Redesigning a minibinder against RNA polymerase subunit sigma-24, one mutant at a time

The target is RNA polymerase subunit sigma-24 from Actinomycetes, and the sequence shown may be one domain of it.

Target sequence: MQSYDDEFTAFAAAALPQLRRTAYLLCGDWHRAEDTAQDALVRVYRAWTRVEHQGALFAYAMRVTVRLLIDESRRPWRRERPTGEQLDQSDRPDLVLDTASHVADRDEMVRALAALPPRRRACVVLRYYHDLSVNETAEALGCSEGTVKSQTSQALATLRSLLGDAAMEGVRQ

The binder is a minibinder of 82 residues.

Starting binder sequence: MEEDIETMKAILPYIVEKMEELKEEGRREEGEEMIKFMIRILFHWAKPAGIPDELVEKFINEVEDEEAKEILKKIYERVKER

Backbone model:
């Protein structure tokens, strides 16, 4: 039986955990991450006949997930926050640590990622969480390879500083 | 330079400690994925920071936990290929 519904259901079940995790890294809120991942899957379903013919389904779903989160933050990107100082109505990413703060290194990483602007954050997640090349990341984000290289370079400097500070505080106990 | 080398020396043990915590808690895949993410960030930062491969490898070899050391080596070889 070659119903779109059966093939889609199998794909969605296999893909959802990674899409949800990617969205969580980008937005810091498990509920929003789940909604985004499911919205991306709806878009995969609508595009099924156009995208299905290769293993391209997962790459497409990932690109849609990332773009949905970048689009949601378009208003916020307009208010650049050099130091994250004010602006409650400025779109701070929802950080699970602020509300649930129960746990693991994932919350610490999500907090560090929240210090990055959304496009830069997406570059880091695609490049280093998903281990994509510069070219693959550029295609997923719809930007130049030079932009990806510049964004990842700036992100690495920020993340190195934040992770280094956390490590040094642990030592000085 | 030197500050970057000191940062590497501080972060690597921190990552190893987190790997050990995951192992003791009977870890889930997603915790391991997050640790690998941190390791990739660190190692991909080392090149533009000017830290030579030999020095990174030296720091990895100084890790006492053999299982953690092997994981770090495996990831670093992959980073060098990419």
């Amino acid at each position: 039986m070659q119903s779109y519904d059966d093939e889609f259901t199998a794909f969605a079940a296999a893909a959802l955990p990674q899409l949800r995790r990617t969205a969580y890294l980008l937005c810091g809120d498990w509920h929003r991450a789940e909604d985004t991942a499911q919205d991306a899957l709806v878009r995969v379903y609508r595009a099924w006949t156009r995208v299905e013919h290769q293993g391209a389904l997962f790459a497409y779903a990932m690109r849609v997930t990332v773009r949905l989160l970048i689009d949601e933050s378009r208003r916020p990107w307009r208010r650049e926050r050099p130091t994250g100082e004010q602006l409650d109505q400025s779109d701070r990413p929802d950080l699970v640590l602020d509300t649930a703060s129960h746990v693991a290194d994932r919350d610490e990483m999500v907090r560090a990622l929240a210090a990055l602007p959304p496009r830069r954050r997406a570059c880091v997640v695609l490049r280093y969480y998903h281990d994509l090349s510069v070219n693959e990341t550029a295609e997923a984000l719809g930007c130049s390879e030079g932009t990806v290289k510049s964004q990842t370079s700036q992100a690495l400097a920020t993340l190195r500083s934040l992770l280094g500070d956390a490590a040094m505080e642990g030592v000085r106990q | 330079m030197e500050e970057d080398i000191e940062t590497m020396k501080a972060i690597l043990p921190y990552i190893v400690e987190k790997m050990e915590e995951l192992k003791e808690e009977g870890r889930r895949e997603e915790g391991e994925e997050m640790i690998k993410f941190m390791i990739r960030i660190l190692f991909h930062w080392a090149k533009p920071a000017g830290i030579p491969d030999e020095l990174v490898e030296k720091f990895i070899n100084e890790v006492e936990d053999e299982e953690a050391k092997e994981i770090l080596k495996k990831i670093y070889e992959r980073v060098k290929e990419r």

Every structure, contact and binding effect described here was predicted by computation, and none was measured.

The first mutant carried two replacements, K18N on binder helix 1 and I35R on binder helix 2. It was predicted to bind about as well as the starting design, which stayed the current lead. K18 had lain against the target's D105 and formed a salt bridge with it, whereas N18 only grazed that residue. I35 had brushed D105, and R35 made no lasting contact with the target. Elsewhere, the binder's M34 no longer reached L25, and R40 lost a hydrogen bond to the backbone of Y129. Asparagine has no charge to pair with D105, so the lost salt bridge makes sense, but the contacts do not show why the loss cost so little.

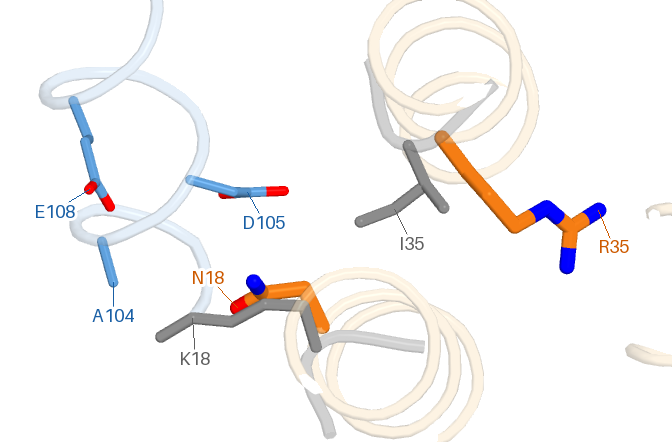
K18N and I35R with the target's A104, D105 and E108; the old side chains are gray, the new ones orange and the target's residues blue. The close-ups each come from a single predicted structure, whose polar contacts are dashed; a bond that most other predictions lack is treated as absent in the text.

The next mutant combined M34Y on helix 2 with R82Y in the loop at the binder's C-terminal end. It was disfavored by the calculation, scoring below the current lead, and neither replacement was kept. In the lead, M34 sat against the target's L25 and M109, while R82 formed a salt bridge with D131 and a hydrogen bond to its backbone. Neither new tyrosine could be placed reliably, so their contacts are unknown. Tyrosine is uncharged and could not have kept the salt bridge to D131, which may be part of the problem, but the two replacements were never separated.

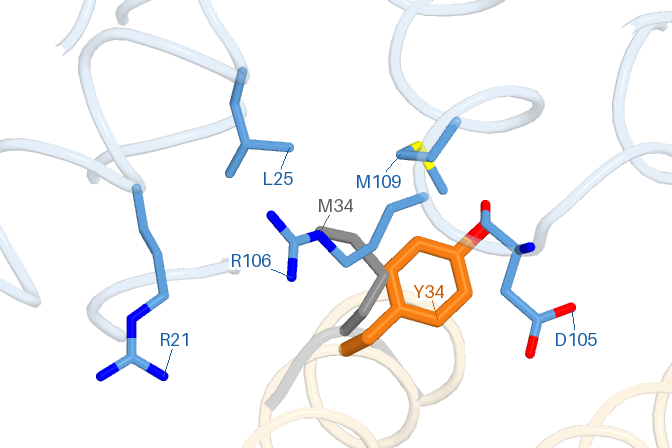
M34Y with the target's R21, L25, D105, R106 and M109.

I41V, on helix 2, was then tried alone. This mutant was expected to bind about as well as the current lead, so the lead did not change. I41 had rested against the target's M109, Y128 and L159. V41 kept Y128 and L159, gave up M109 and picked up L156. Away from the site, the binder's Y14 gained contact with A166, and R27 came close to R106, a residue of like charge. Valine is slightly smaller than isoleucine but just as greasy, which probably explains why the exchange was nearly neutral.

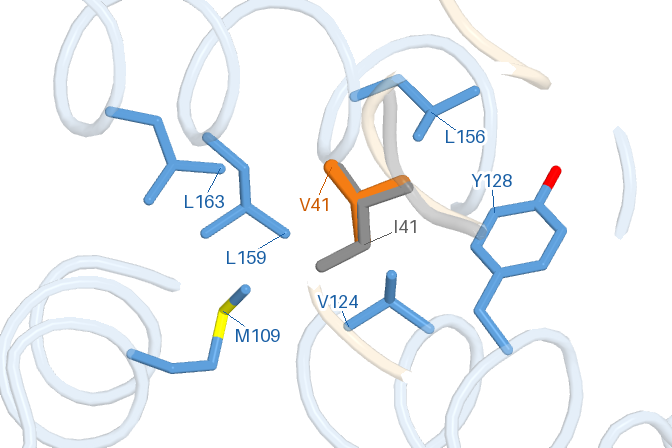
I41V with the target's M109, V124, Y128, L156, L159 and L163.

I35L followed, also on helix 2. The calculation saw no real difference from the current lead, and I35 was retained. The isoleucine had only brushed the target's D105, and the leucine made no steady contact at all. Since this side chain did little at the interface before or after, and the two residues are alike in size and polarity, a flat result is what one would expect.

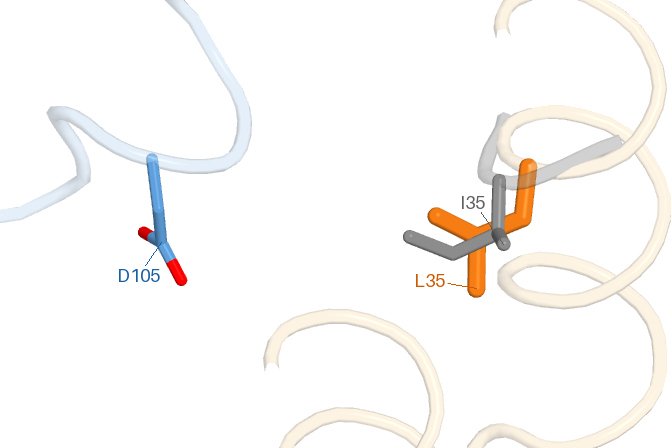
I35L with the target's D105.

The next mutant was M38R, again on helix 2. It was expected to be a stronger binder than the current lead, so R38 was carried forward. M38 had touched only the target's M109. R38 still lay against M109 and added salt bridges to two acidic residues, D105 and E108. The binder's I41 also gained contact with L163. The likely reason for the improvement is simple charge pairing: a positive side chain now faced two negative ones, and the contact with M109 was not given up for it.

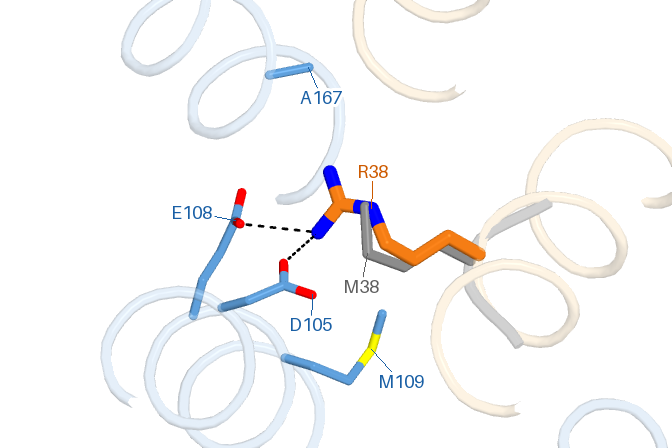
M38R with the target's D105, E108, M109 and A167.

With R38 in place, F37M was tried one position earlier on helix 2. This mutant underperformed the current lead in silico, and F37 stayed. F37 was surrounded by target residues: L25, M109, L113, V124, V125, Y128 and Y129. M37 still met all of them except L25. Nearby, R38 lost its salt bridge with D105 and R40 its hydrogen bond to the backbone of Y129, while R82 gained contact with D131. Methionine is greasy but lacks an aromatic ring, so it may have filled this largely hydrophobic site less well.

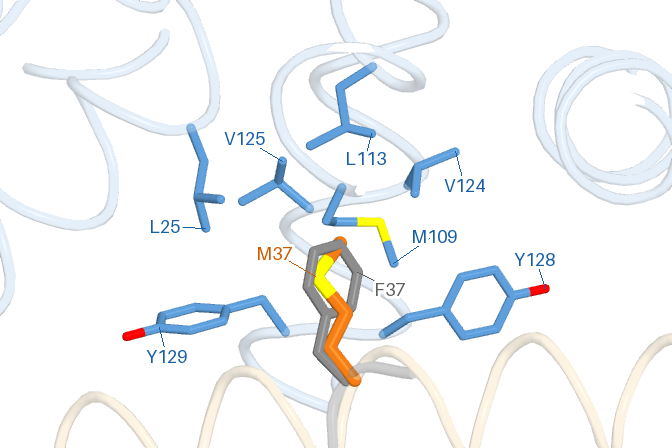
F37M with the target's L25, M109, L113, V124, V125, Y128 and Y129.

R40K tested a helix 2 position close to the target's Y128, Y129 and D131. It was predicted to be a weaker binder than the current lead and was dropped. R40 had formed a salt bridge with D131, hydrogen bonds to the backbones of Y128 and Y129, and contacts with Y128 and D131. K40 kept the salt bridge, the hydrogen bond to Y128 and the contact with that residue, but lost the hydrogen bond to Y129 and its packing against D131. Three contacts elsewhere also went: M34 with Y129, R38 with D105 and I41 with L163. Both side chains are positive, so charge alone does not seem to be enough here; arginine's greater capacity for hydrogen bonding may matter.

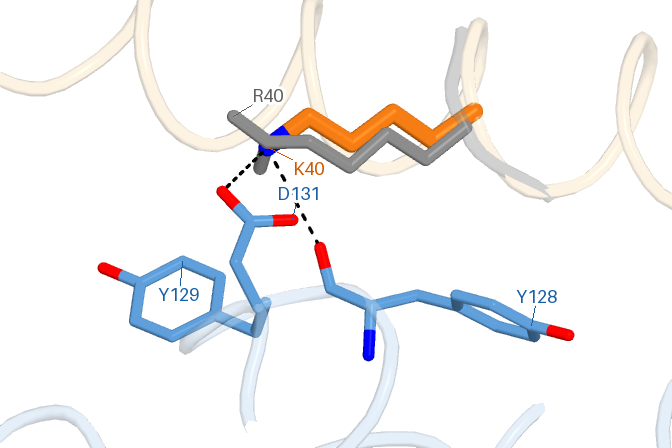
R40K with the target's Y128, Y129 and D131.

I41V then returned, this time paired with R82Q. The mutant scored level with the current lead, and neither replacement was adopted. V41 kept contact with the target's Y128 and L159 but lost M109 and L163. R82 had held D131 by a salt bridge and a backbone hydrogen bond and had rested against S133; Q82 formed a hydrogen bond with R127 instead. Elsewhere, T7 gained a hydrogen bond to R160, and R78 gained one to the backbone of D131. Glutamine is uncharged but can still hydrogen-bond, so these new polar contacts may have made up for the lost salt bridge.

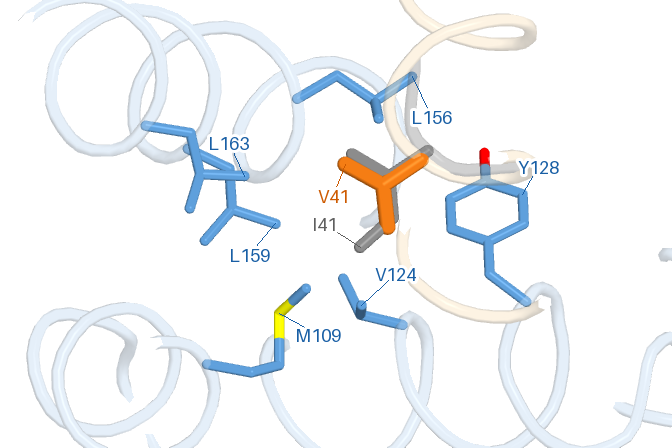
I41V with the target's M109, V124, Y128, L156, L159 and L163.

The following mutant joined E21K, near the end of helix 1, to R27L, in the loop after it. It was favored by the calculation over the current lead, and both K21 and L27 were carried forward. The local contacts changed little. E21 had made no steady contact and K21 just grazed the target's S101, while residue 27 brushed H102 both before and after. Larger changes appeared elsewhere: T7 gained a hydrogen bond and packing with R160, K18 gained a salt bridge with D105, and I11 lost A167. The direct contacts of the two new residues do not explain the gain, and it cannot be assigned to either one.

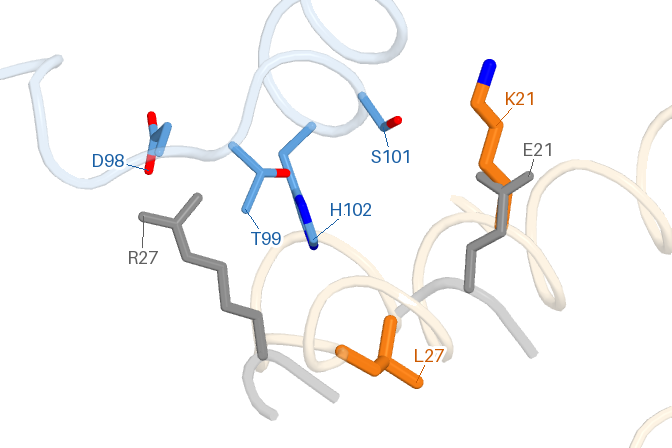
R27L and E21K with the target's D98, T99, S101 and H102.

I11R on helix 1 and M34D on helix 2 were tried together. This mutant was expected to be a far weaker binder, and the current lead stood. I11 had rested against the target's G164, and M34 against L25 and M109. Neither replacement could be positioned with confidence, so no new contacts can be described. Both changes put a charged side chain where a greasy one had been, which is a plausible cause of the large drop, but how much each contributed is unknown.

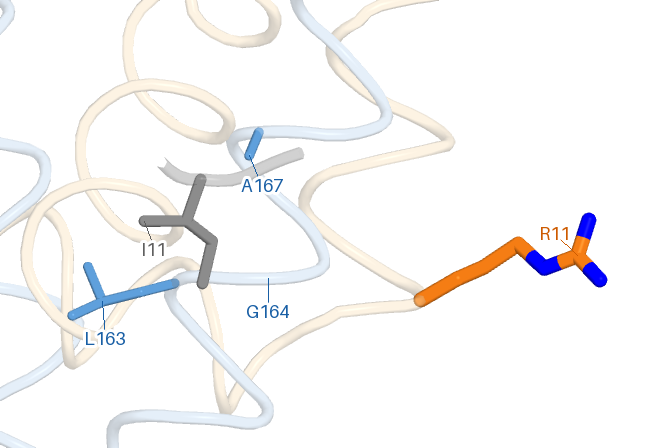
I11R, laid onto the earlier design's pose, with the target's L163, G164 and A167.

W45I replaced a tryptophan on helix 2. The mutant scored far below the current lead, and W45 was kept. W45 had lain against the target's R160; I45 still did so and also reached L159. Several other contacts appeared: E30 formed a salt bridge with R21, H44 met L156, and R82 made a hydrogen bond to the backbone of L132. Against that, T7 lost both its hydrogen bond and its packing with R160, and I11 lost G164. Isoleucine is smaller and has no aromatic ring, so it was probably a poorer partner for this part of the target, even though it touched one more residue.

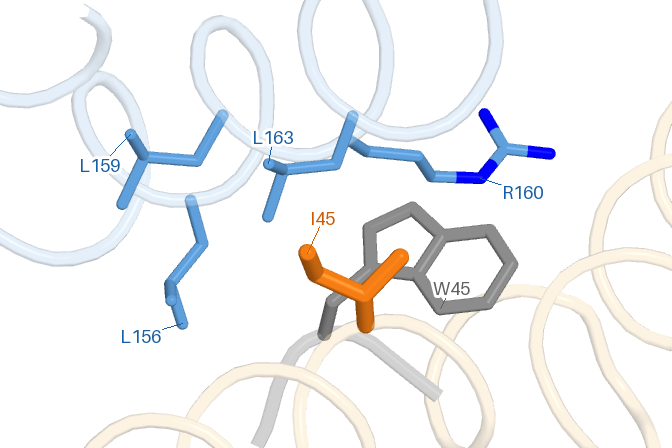
W45I with the target's L156, L159, R160 and L163.

One position earlier, H44W placed a tryptophan where there had been a histidine. The calculation strongly disfavored it, and H44 remained in the current lead. H44 had touched the target's Y128, and W44 touched both Y128 and L156. On helix 1, however, T7 lost its packing against R160, I11 exchanged G164 for A167, and Y14 lost its hydrogen bond to E108 while gaining contact with V171. M34 also came to rest against R106. The much larger side chain may have disturbed how the rest of the binder sat, which would outweigh one added contact.

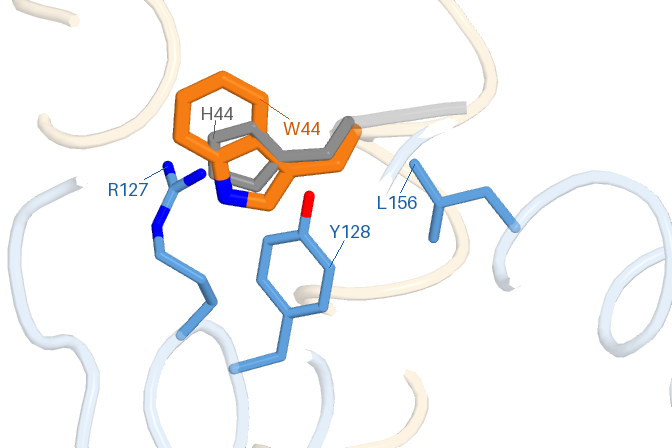
H44W with the target's R127, Y128 and L156.

L22T changed a residue in the second half of helix 1. It was expected to hurt binding, and L22 was retained. L22 had lain against the target's S101 and H102, whereas T22 only skimmed H102. Nearby, R28 lost two hydrogen bonds, one from its side chain to the backbone of L97 and one from its own backbone to H102, and K18 lost its salt bridge with E108. L27 gained contact with H102, and R82 with S133. Threonine is smaller and more polar than leucine, which probably left this edge of the interface less well filled.

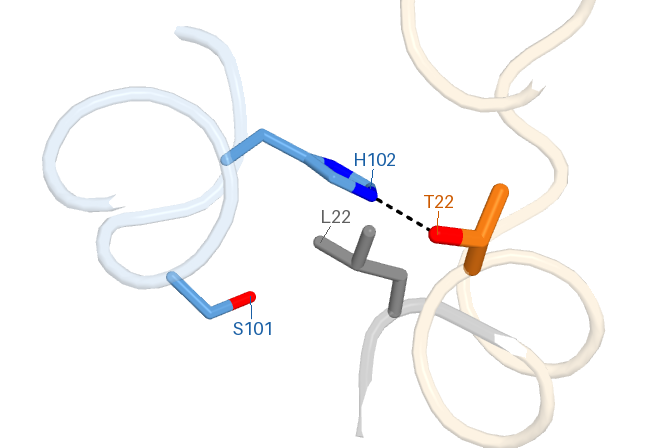
L22T with the target's S101 and H102.

R40I revisited the arginine on helix 2. This mutant was predicted to bind far worse than the current lead, so R40 stayed. Of all the contacts R40 had made, I40 kept only the one with the target's Y128. The salt bridge and packing with D131 and the hydrogen bonds to the backbones of Y128 and Y129 were gone. At the other end of the interface, D4 and T7 both lost their contacts with R160, while H44 gained L156. Isoleucine has neither charge nor hydrogen-bonding groups in its side chain, so it could not replace what arginine did. The lysine tried here earlier, which kept the charge, had been a smaller setback.

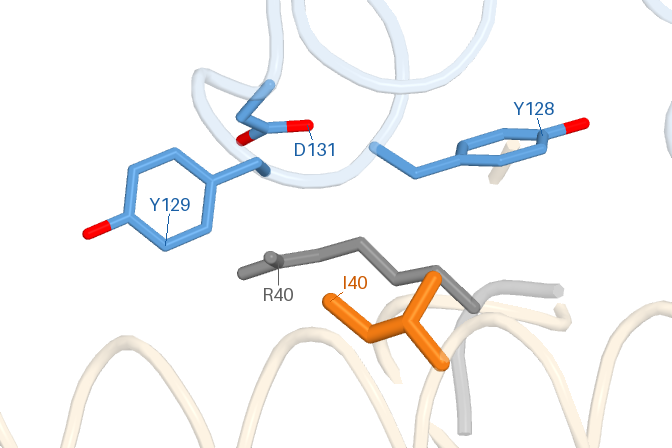
R40I with the target's Y128, Y129 and D131.

P48E, toward the end of helix 2, outperformed the current lead in silico and became part of it. P48 had made no steady contact with the target. E48 formed a hydrogen bond with S153 and lay against both S153 and L156. The one loss noted elsewhere was a salt bridge between R28 and the target's D98. A polar side chain able to bond with a serine, at a site that had been idle, is the likely source of the gain.

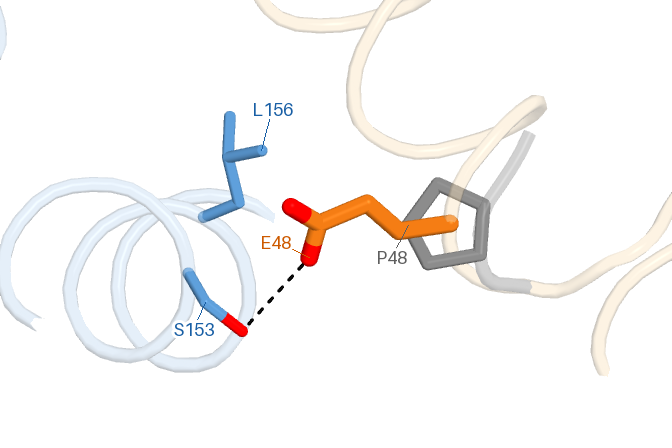
P48E with the target's S153 and L156.

A49D came at the neighboring position. It was predicted to be a weaker binder than the current lead and was not kept. A49 had made no steady contact, and D49 formed a salt bridge with the target's R160. M34 also gained contact with Y129. In exchange, R28 lost the hydrogen bond from its backbone to H102, and R82 lost its salt bridge with D131. Those distant losses may have offset the new charge pair, but the contacts do not settle why the result was worse.

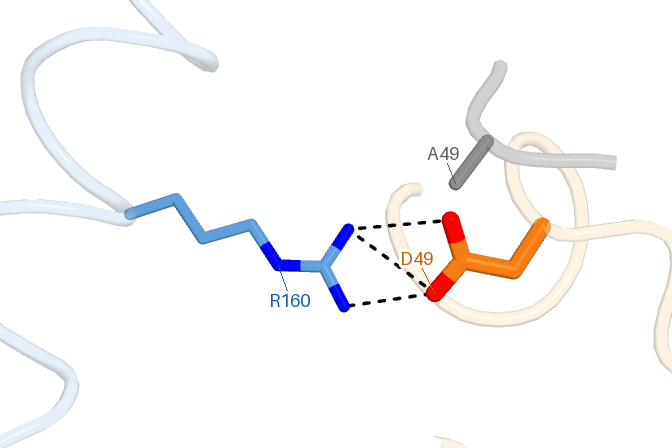
A49D with the target's R160.

The best design overall was therefore the mutant that introduced P48E, which also carried M38R, E21K and R27L. It was predicted to be a far stronger binder than the starting design.

Best binder sequence: MEEDIETMKAILPYIVEKMEKLKEEGLREEGEEMIKFRIRILFHWAKEAGIPDELVEKFINEVEDEEAKEILKKIYERVKER

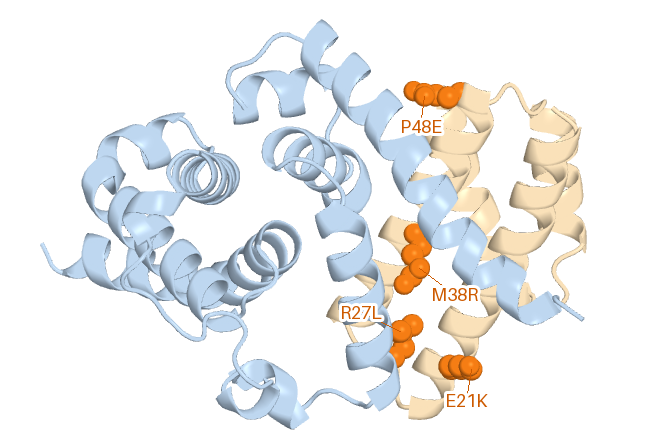
The whole final complex, with the target in pale blue, the binder in pale orange and the side chains that differ from the start as orange spheres.

What the predictions favor for this target is a binder whose second helix carries most of the interface. At its center, position 37 wants a large aromatic side chain among the target's L25, M109, L113, V124, V125, Y128 and Y129; methionine was not enough. Position 40 wants arginine specifically, to pair with D131 and bond to the nearby backbone. Lysine fell short, and a greasy residue was much worse. Position 38 wants a positive charge facing D105 and E108. Position 45 favors tryptophan against R160, while position 44 favors histidine over a bulkier tryptophan. Position 41 needs only a medium-sized greasy residue, since isoleucine and valine did equally well, and position 48 gains from a glutamate that can reach S153.

On the first helix, position 22 wants a greasy residue such as leucine beside S101 and H102. T7, Y14 and E25 also made contacts in the best design, but they were never varied, so their importance is untested.

Some lessons stay open. Charge at positions 11 and 34 looks unwise, though it was tried only at both together. Position 82 accepted glutamine alongside I41V, and its tyrosine was tested only with M34Y, so the need for arginine there is unproven. The benefit of K21 and L27 belongs to the pair.

The things to avoid are trimming the large aromatics at 37 and 45, giving up the arginine at 40, and crowding position 44. The predictions also caution against judging a replacement by its own new contacts alone: W45I, H44W and A49D each gained one locally and still scored lower.